Student: Which surface of the target, bacterial 50S ribosomal protein L17, does this nanobody cover?
Target: MSQRPKAPTFGRIKKRRESMVRNLVLSVILYEKVTTTITKAKAALPMLERLTHRAKTGDLAAKHYLMQRLFNNELLVKKLIKEIAPRYAKKTGGYLRVIKLKPRVGDNAALARIEYV
Starting nanobody: QVQLVESGGGLVQPGGSLRLSCAASGFTVSDYHLAWFRQAPGKEREGVSWLIGANGFTTYVDSVKDRFTISRHNANNTVYLQMNMLKPEDTAIYYCAAVGLSSLNFRRDGFDYWGQGTQVTVSS

Backbone model:
């Protein structure tokens, strides 16, 4: 949900957060299991669920939608359509889960693992 | 010293087959995204085949799908491209390329390591 008005000159925090979520989404498609902060994992989960659901049809319209949402990364779009989505042909949701992990020693960050089920 | 060395190119008739090899040294092929690119005379280098991720997901440009197969053999640290049903339009210098697993960019400018290339010529 990036429907906020365009920020003034100091809107870099919103653009940086969107870039972090974008990279996390691509990484989860590539590696299928990623450790990150709980905040980033929760932000990425709805997008990953929606993209995976849309990928199940596998038609040209789905490919165009996924290319737009996945920033023209055609290789990862192909992976989602051809490898990941077919595993979930009989499900209508719940393709991923977020698992809370113990905080890392040193920085005390709230960590989570987001992964395909 | 990271190095990629291609071999196996040559002259072949249309419909023939070649297997290209890319011997890697200075790194382990399983720790990298791997790809084959090709460059025809007067054209830009283009991606042909990719082996990406720790699971080794493979994909191809449409023009070589079902004719080319990328693989890696971890024991000899080598990447292969099996090319079947070769056509004159497959004539090019073929390059092996690698980039670390943290990369999400699989275009030409996303790869850090390149071999010298091996010539493949398909002519009647």
């Amino acid at each position: 949900m990036s429907q906020r008005p365009k920020a003034p000159t100091f809107g870099r925090i919103k653009k940086r957060r969107e870039s972090m979520v974008r990279n996390l989404v691509l990484s989860v498609i590539l590696y299928e299991k990623v450790t990150t902060t709980i905040t980033k994992a929760k932000a990425a989960l709805p997008m990953l669920e929606r993209l995976t659901h849309r990928a199940k049809t596998g038609d040209l319209a789905a490919k165009h939608y996924l290319m737009q949402r996945l920033f023209n990364n055609e290789l990862l779009v192909k992976k989602l359509i051809k490898e990941i989505a077919p595993r979930y042909a009989k499900k209508t949701g719940g393709y991923l889960r977020v698992i809370k992990l113990k905080p890392r020693v040193g920085d005390n960050a709230a960590l989570a693992r987001i992964e395909y089920v | 010293q990271v190095q990629l060395v291609e071999s196996g190119g040559g002259l072949v008739q249309p419909g023939g087959s070649l297997r290209l090899s890319c011997a890697a040294s200075g790194f382990t092929v399983s720790d990298y995204h791997l790809a084959w690119f090709r460059q025809a005379p007067g054209k830009e280098r283009e991606g042909v085949s990719w082996l990406i991720g720790a699971n080794g997901f493979t994909t191809y440009v449409d023009s070589v799908k079902d004719r080319f197969t990328i693989s890696r053999h971890n024991a000899n640290n080598t990447v292969y491209l099996q090319m079947n049903m070769l056509k004159p339009e497959d004539t090019a210098i073929y390059y092996c390329a690698a980039v670390g697993l943290s990369s999400l960019n699989f275009r030409r400018d996303g790869f850090d390591y390149w071999g010298q290339g091996t010539q493949v010529t398909v002519s009647s």

Tutor: A mostly helical patch. The target's Leu26, Leu30, Tyr31, Leu75 and Leu76 offer hydrophobic surface, bordered by polar Asn23, Ser27 and Asn73 and charged Lys78, Lys79 and Glu83. Numbering is sequential along each chain, with no antibody scheme. All structures and outcomes here are computed, not measured. Each trial is compared with the template, the best design so far.

Student: Claim: the variant with T59Y, L104H and F106V is predicted to bind about as well as the template. True or false?

Tutor: False; it is predicted to bind far worse. The binder's Thr59 and Phe106 rest on the target's Leu75, Phe106 also on Leu76, and Leu104 on Asn23 and Leu26. The variant has no reliable pose. Lost hydrophobic contact is plausible, but no single substitution can be blamed.

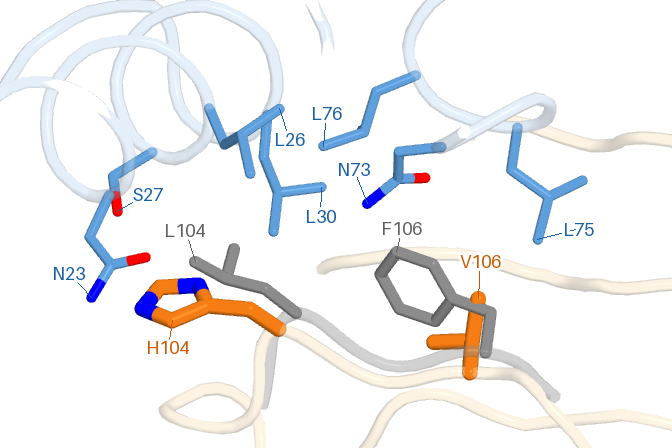
L104H and F106V overlaid on the template's pose near the target's Leu26, Leu75 and Leu76, with old side chains gray, new ones orange and target residues blue. Dashes in these pictures mark polar contacts in a single prediction; a bond that most other predictions lack is treated as absent in the text.

Student: Do G53P and S103F make a better binder?

Tutor: No, a far worse one by prediction. The binder's Gly53 and Ser103 only graze the target's Leu30, with Gly53 also near Tyr31, and the variant cannot be placed confidently. Proline may restrict CDR2's backbone, or phenylalanine may crowd CDR3.

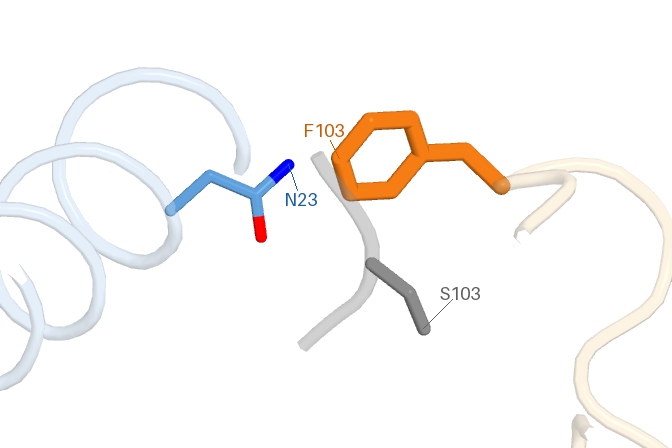
S103F overlaid on the template's pose near the target's Asn23.

Student: Would I regret ordering A54R with L104Y?

Tutor: Probably; predicted binding gets worse. Position 54 has no steady contact either way. The binder's Tyr104 keeps the backbone hydrogen bond to the target's Asn73 and contact with Leu26, trades Asn23 for Ser27 and Leu30, and hydrogen-bonds to Ser27. The binder's Asn55 also bonds to the target's Glu32. These contacts don't explain the decline.

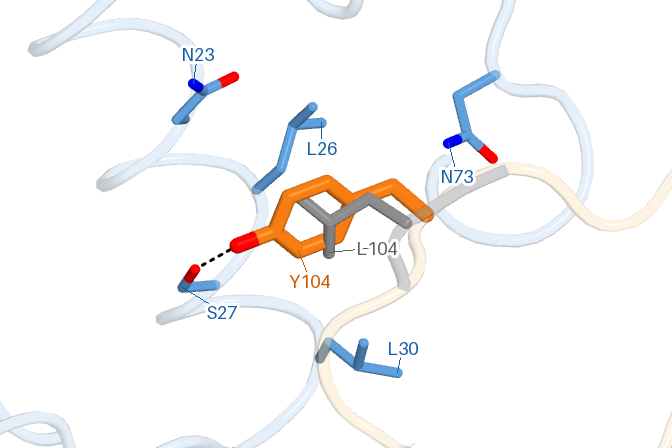
L104Y beside the target's Leu26, Ser27, Leu30 and Asn73.

Student: My supervisor asks whether the version with S103E and L104Y beats the template.

Tutor: No, it is predicted to be a far poorer binder, with no dependable pose. Tyr104 allowed a pose in the previous trial, so suspicion falls on glutamate, which puts a charge where the binder's Ser103 brushes the target's hydrophobic Leu30.

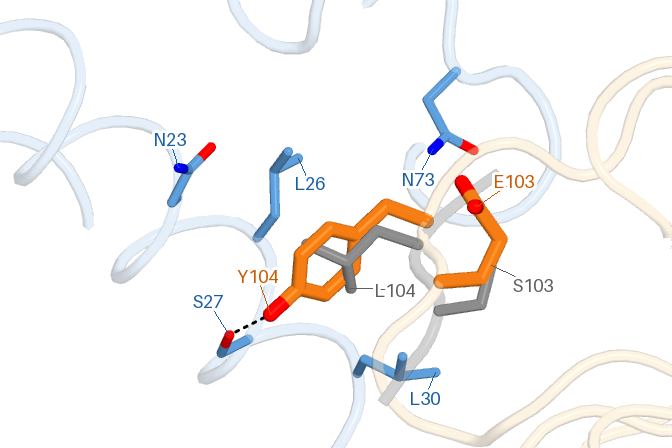
L104Y and S103E near the target's Asn23, Leu26 and Leu30.

Student: True or false: I52W, S102I and R107F together leave predicted binding about the same.

Tutor: False; it is far worse, and the pose is uncertain. The binder's Ile52 sits against the target's Leu30 and Leu75, where tryptophan may be too large. Its Ser102 and Arg107 only skim the target's Tyr31 and Asn72, but those substitutions could contribute too.

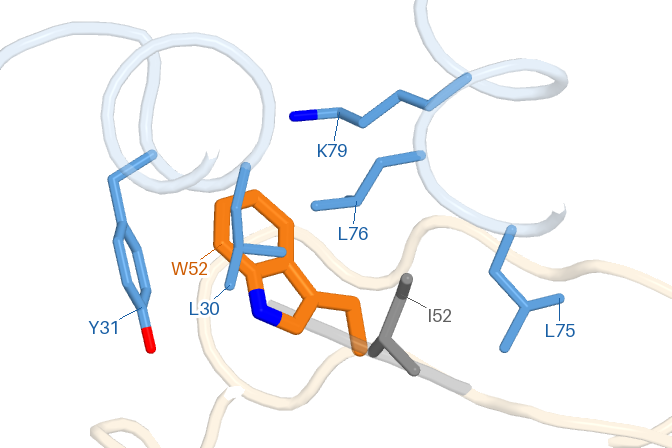
I52W overlaid on the template's pose near the target's Leu30 and Leu75.

Student: Does combining N55D and L101N improve the binder?

Tutor: Yes, in the prediction, and this becomes the template. The binder's Asn55 barely reaches the target's Glu32; Asp55 forms a salt bridge with Lys79, though close to the like charges of Glu32 and Glu83. Position 101 keeps its backbone hydrogen bond to the target's Tyr31, and the binder's His33 now packs against that ring. Either substitution could be responsible.

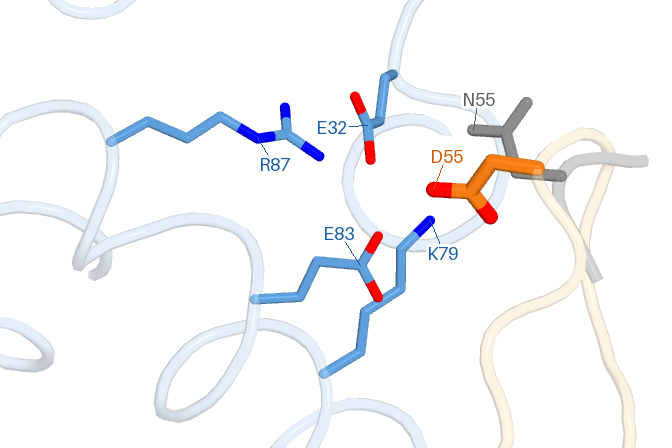
N55D among the target's Glu32, Lys79 and Glu83.

Student: Is G53L with N101F and F106L an order I'd regret?

Tutor: Probably; predicted binding falls sharply, and no pose is trustworthy. The binder's Phe106 spans the target's Leu30, Leu75 and Leu76, which leucine may cover less well. Added bulk at the binder's Gly53 and Asn101, both near the target's Tyr31, could also interfere.

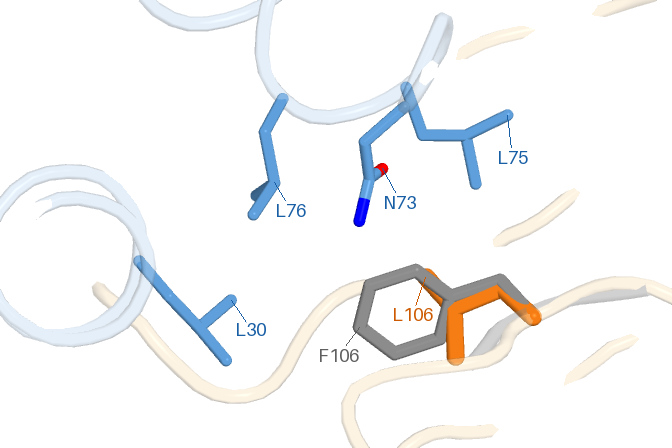
F106L overlaid on the template's pose near the target's Leu30, Leu75 and Leu76.

Student: Is the version with D55N, F57N and N101F better than the template?

Tutor: No, it is modelled as far poorer, without a settled pose. The binder gives up the charge behind Asp55's salt bridge, and the Phe57 ring that lies along the target's Lys78, Lys79 and Glu83. Those side chains have hydrocarbon stems that a small amide probably covers poorly. Phe101 remains a suspect too.

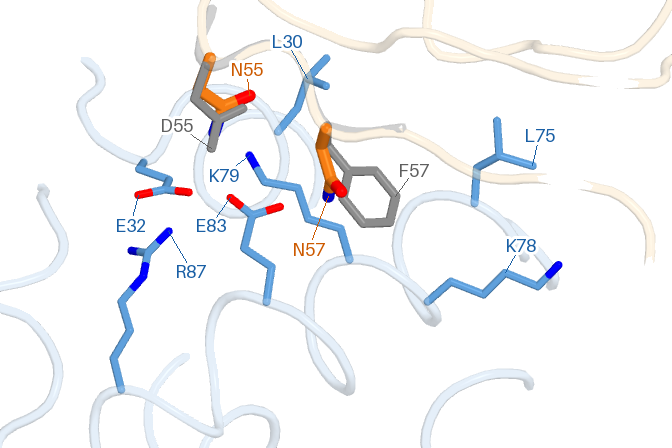
F57N and D55N overlaid on the template's pose near the target's Lys78, Lys79 and Glu83.

Student: Claim: the variant with H33F and F57L matches the template in predicted binding.

Tutor: False; it does far worse and has no convincing pose. In CDR1, the binder's His33 touches the target's Leu30 and hydrogen-bonds to Tyr31, a bond phenylalanine's side chain cannot make. Leucine at binder position 57 stays hydrophobic but lacks the flat ring. Either loss might matter.

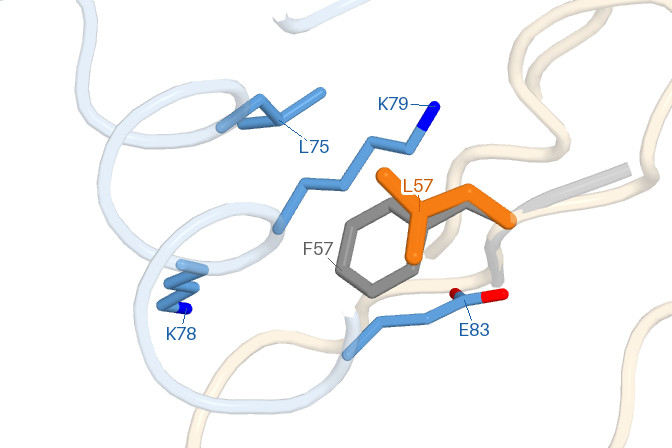
F57L overlaid on the template's pose near the target's Lys78, Lys79 and Glu83.

Student: Do F57S and F106R make it bind better?

Tutor: No, far worse by prediction, with no clear placement. Both binder rings go: serine is probably too short to cover the target's Lys79 and Glu83, and arginine brings a charge to its leucine cluster.

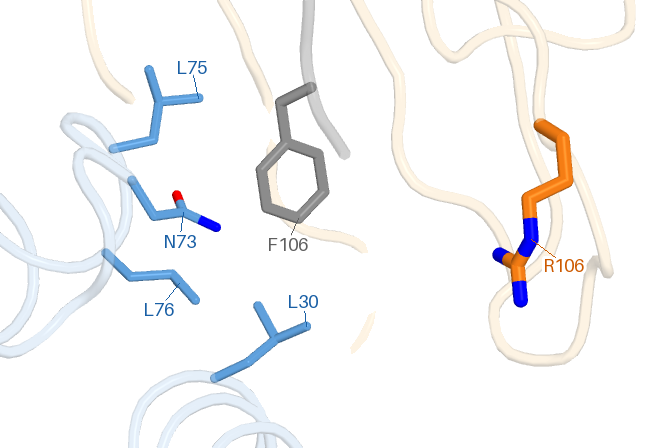
F106R overlaid on the template's pose near the target's Leu30, Leu75 and Leu76.

Student: Would I be sorry to order D55G with F57L?

Tutor: Probably; expected binding is far worse and the pose unresolved. Glycine at binder position 55 cannot form the salt bridge to the target's Lys79 and may loosen CDR2. Leu57 again accompanies a large drop, though never alone.

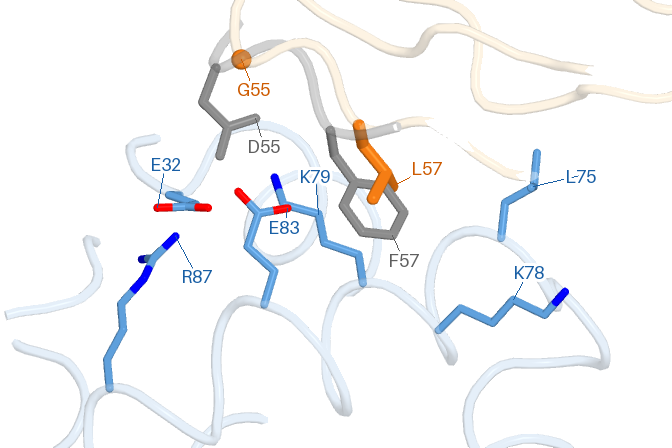
F57L and D55G near the target's Glu32, Lys79 and Glu83.

Student: My supervisor wants T59S, L104F and F106S checked together. Is that the better binder?

Tutor: No, it is predicted to be far poorer, with no credible pose. The binder's Thr59 and Phe106 both touch the target's Leu75, so two serines probably leave it underpacked. The effect of Phe104, replacing the leucine against the target's Leu26, cannot be separated.

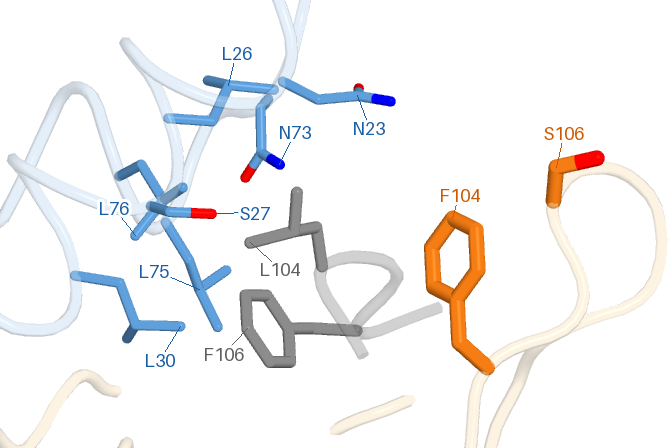
L104F and F106S overlaid on the template's pose near the target's Leu26, Leu75 and Leu76.

Student: True or false: A54R with D55N is predicted to bind about like the template.

Tutor: False; it is predicted to bind better, and becomes the template. The binder's Arg54 packs against the target's Tyr31, as Ala54 does. Restored Asn55 exchanges the salt bridge for a hydrogen bond to the backbone of the target's Leu30, and removes a negative charge near Glu32 and Glu83, which may help. The binder's Asp62 gains a salt bridge with the target's Lys78, while its His33, Ile52 and Phe57 lose contact with the target's Leu30, Leu75 and Lys78, respectively.

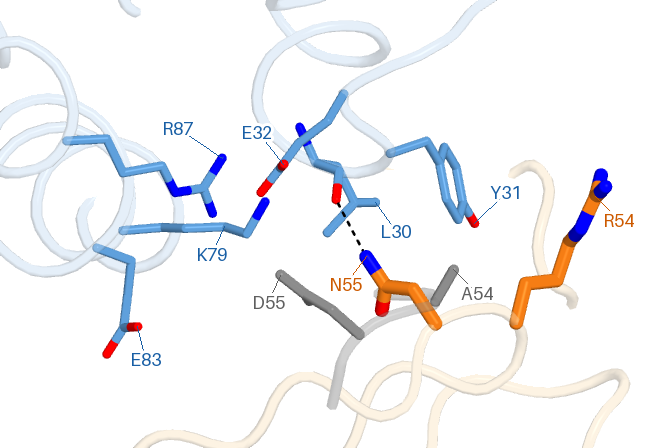
D55N and A54R beside the target's Leu30, Tyr31 and Glu32.

Student: Do F106Y and R107Y give a better binder?

Tutor: No, a far worse one in the prediction, and its placement is unreliable. Tyrosine keeps the ring at binder position 106, but its hydroxyl may be unwelcome among the target's leucines. The binder's Arg107 hardly meets the target's Asn72, yet replacing it could alter CDR3.

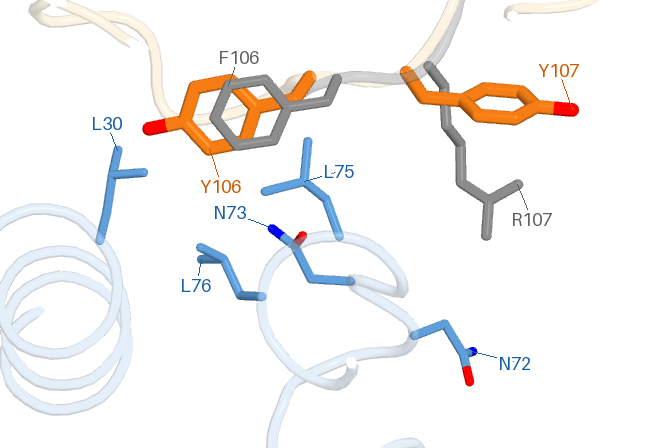
F106Y and R107Y overlaid on the template's pose near the target's Asn72, Leu75 and Leu76.

Student: Are I52L, F57Y and L104Y together something I'd regret ordering?

Tutor: No, predicted binding improves, and all three enter the template. The binder's Leu52 keeps the target's Leu30 but leaves Tyr31. Tyr57 still lies along the target's Lys79 and Glu83, swaps Leu75 for Leu30, and hydrogen-bonds to Glu83, plausibly through its new hydroxyl. Tyr104 trades the target's Asn23 for Ser27, retaining Leu26 and the backbone bond to Asn73.

Elsewhere, the binder's Thr59 replaces Asp62 as a polar partner of the target's Lys78, Phe106 reaches the target's Asn73, and Arg54 loses its packing on the target's Tyr31. The binder's Lys65 also moves away from the target's like-charged Lys82. No one substitution earns the credit.

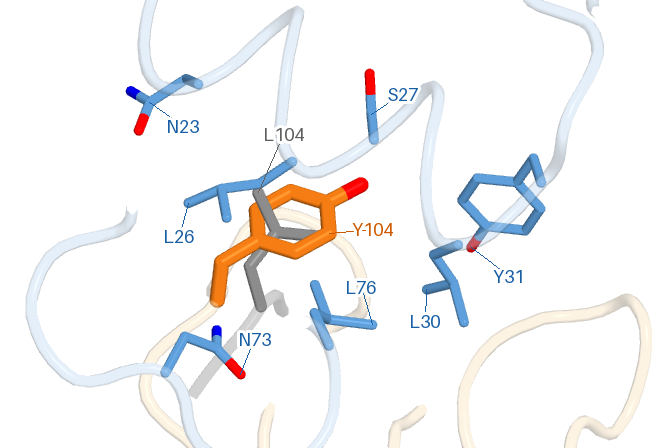
L104Y beside the target's Leu26, Ser27 and Asn73.

Student: Is the version with G53L, R54I and Y57Q better than the template?

Tutor: No, it is computed to be far poorer, with no firm pose. Glutamine can hydrogen-bond, but lacks the ring that the binder's Tyr57 lays against the target's Leu30, Lys79 and Glu83. Changing Gly53 and Arg54, which just brush the target's Tyr31, may also reshape CDR2.

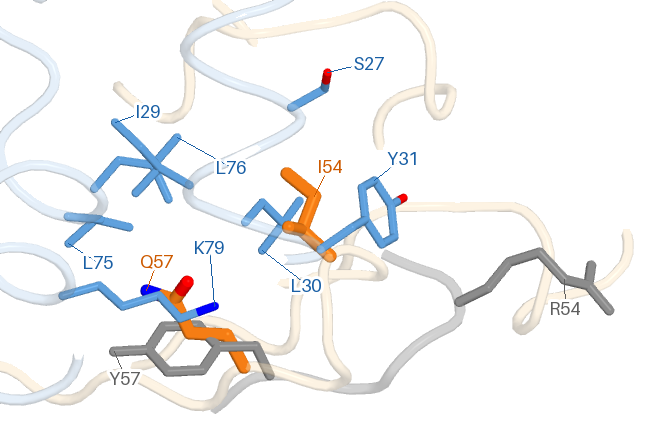
Y57Q and R54I overlaid on the template's pose near the target's Leu30, Tyr31 and Lys79.

Student: Claim: G53N with R54M makes little difference to predicted binding.

Tutor: False; it is far worse. The binder's Asn53 has no steady contact, while Met54 packs against the target's Tyr31 and Asp62 regains its salt bridge to Lys78. However, the binder's Tyr57 loses the target's Leu30 and its bond to Glu83, and Phe106 loses the target's Asn73. A change in loop shape may be displacing these contacts.

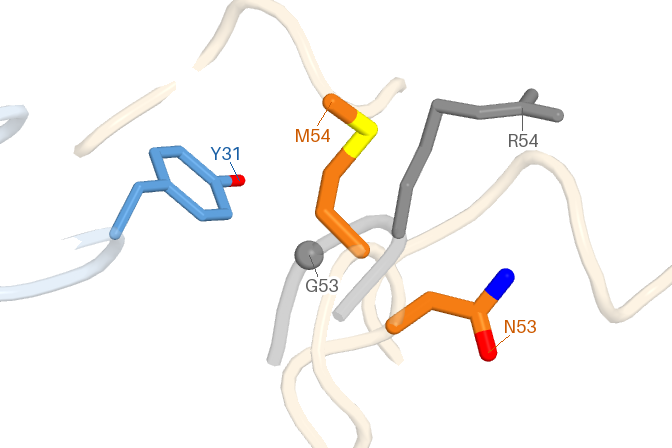
R54M and G53N beside the target's Tyr31.

Student: Do Y57A and Y104F make a better binder?

Tutor: No, a far worse one by prediction. The binder's Ala57 touches only the target's Lys79, giving up Leu30 and Glu83. Phe104 keeps tyrosine's contacts and adds the target's Leu30, so alanine is the likelier cause. The binder's Asp62 and Asn101 gain polar contacts, but its Asn55, Thr59 and Phe106 lose contacts with the target's Tyr31, Lys78 and Asn73, respectively.

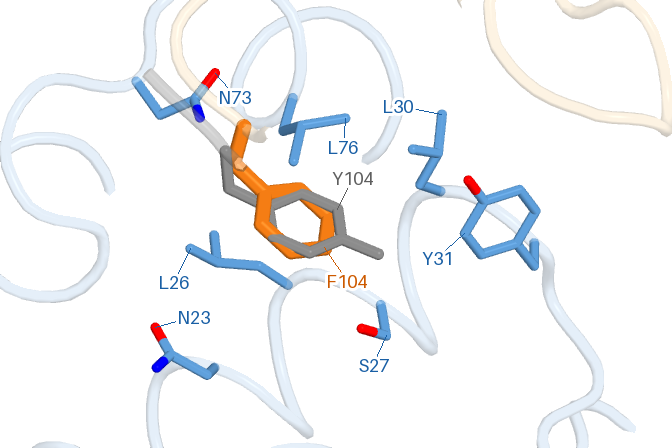
Y104F beside the target's Leu26, Ser27, Leu30 and Asn73.

Student: Which design is best overall?

Tutor: The one carrying I52L, A54R, F57Y, L101N and L104Y. It has a confident modelled interface and is predicted to bind far better than the start. A54R and L104Y lower predicted binding as a pair in the starting design, so context evidently matters.
Final nanobody: QVQLVESGGGLVQPGGSLRLSCAASGFTVSDYHLAWFRQAPGKEREGVSWLLGRNGYTTYVDSVKDRFTISRHNANNTVYLQMNMLKPEDTAIYYCAAVGNSSYNFRRDGFDYWGQGTQVTVSS

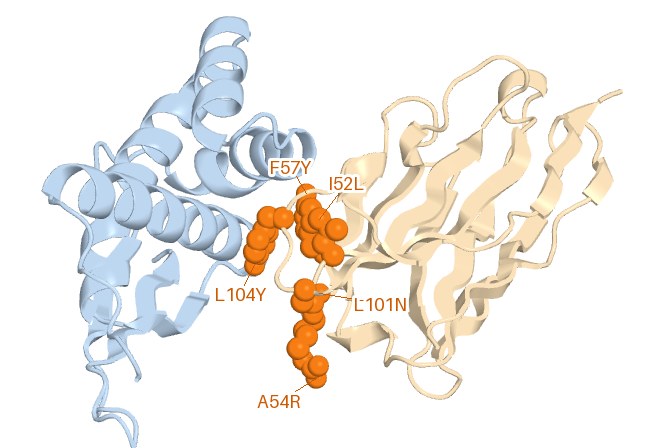
The final complex, with the target pale blue, the binder pale orange and side chains that differ from the start as orange spheres.

Student: What does this target want from a binder?

Tutor: The predictions favor hydrophobic cover for its leucines, with hydrogen bonds around them. In CDR3, that means Phe106 against the target's Leu75 and Leu76, and Tyr104 against Leu26 and Ser27, its backbone bonded to Asn73. In CDR2, they favor an aromatic ring at 57, with tyrosine in the best design bonding to the target's Glu83. The binder's Leu52 and Asn55 meet the target's Leu30, Trp50 and Thr59 cover Leu75, and Thr59 and the backbone of framework Tyr60 hold Lys78.

They disfavor replacing the binder's Phe106 or Gly53, removing the ring at 57, and putting a large or charged residue at 103. Every trial combines substitutions, so these preferences remain inferences.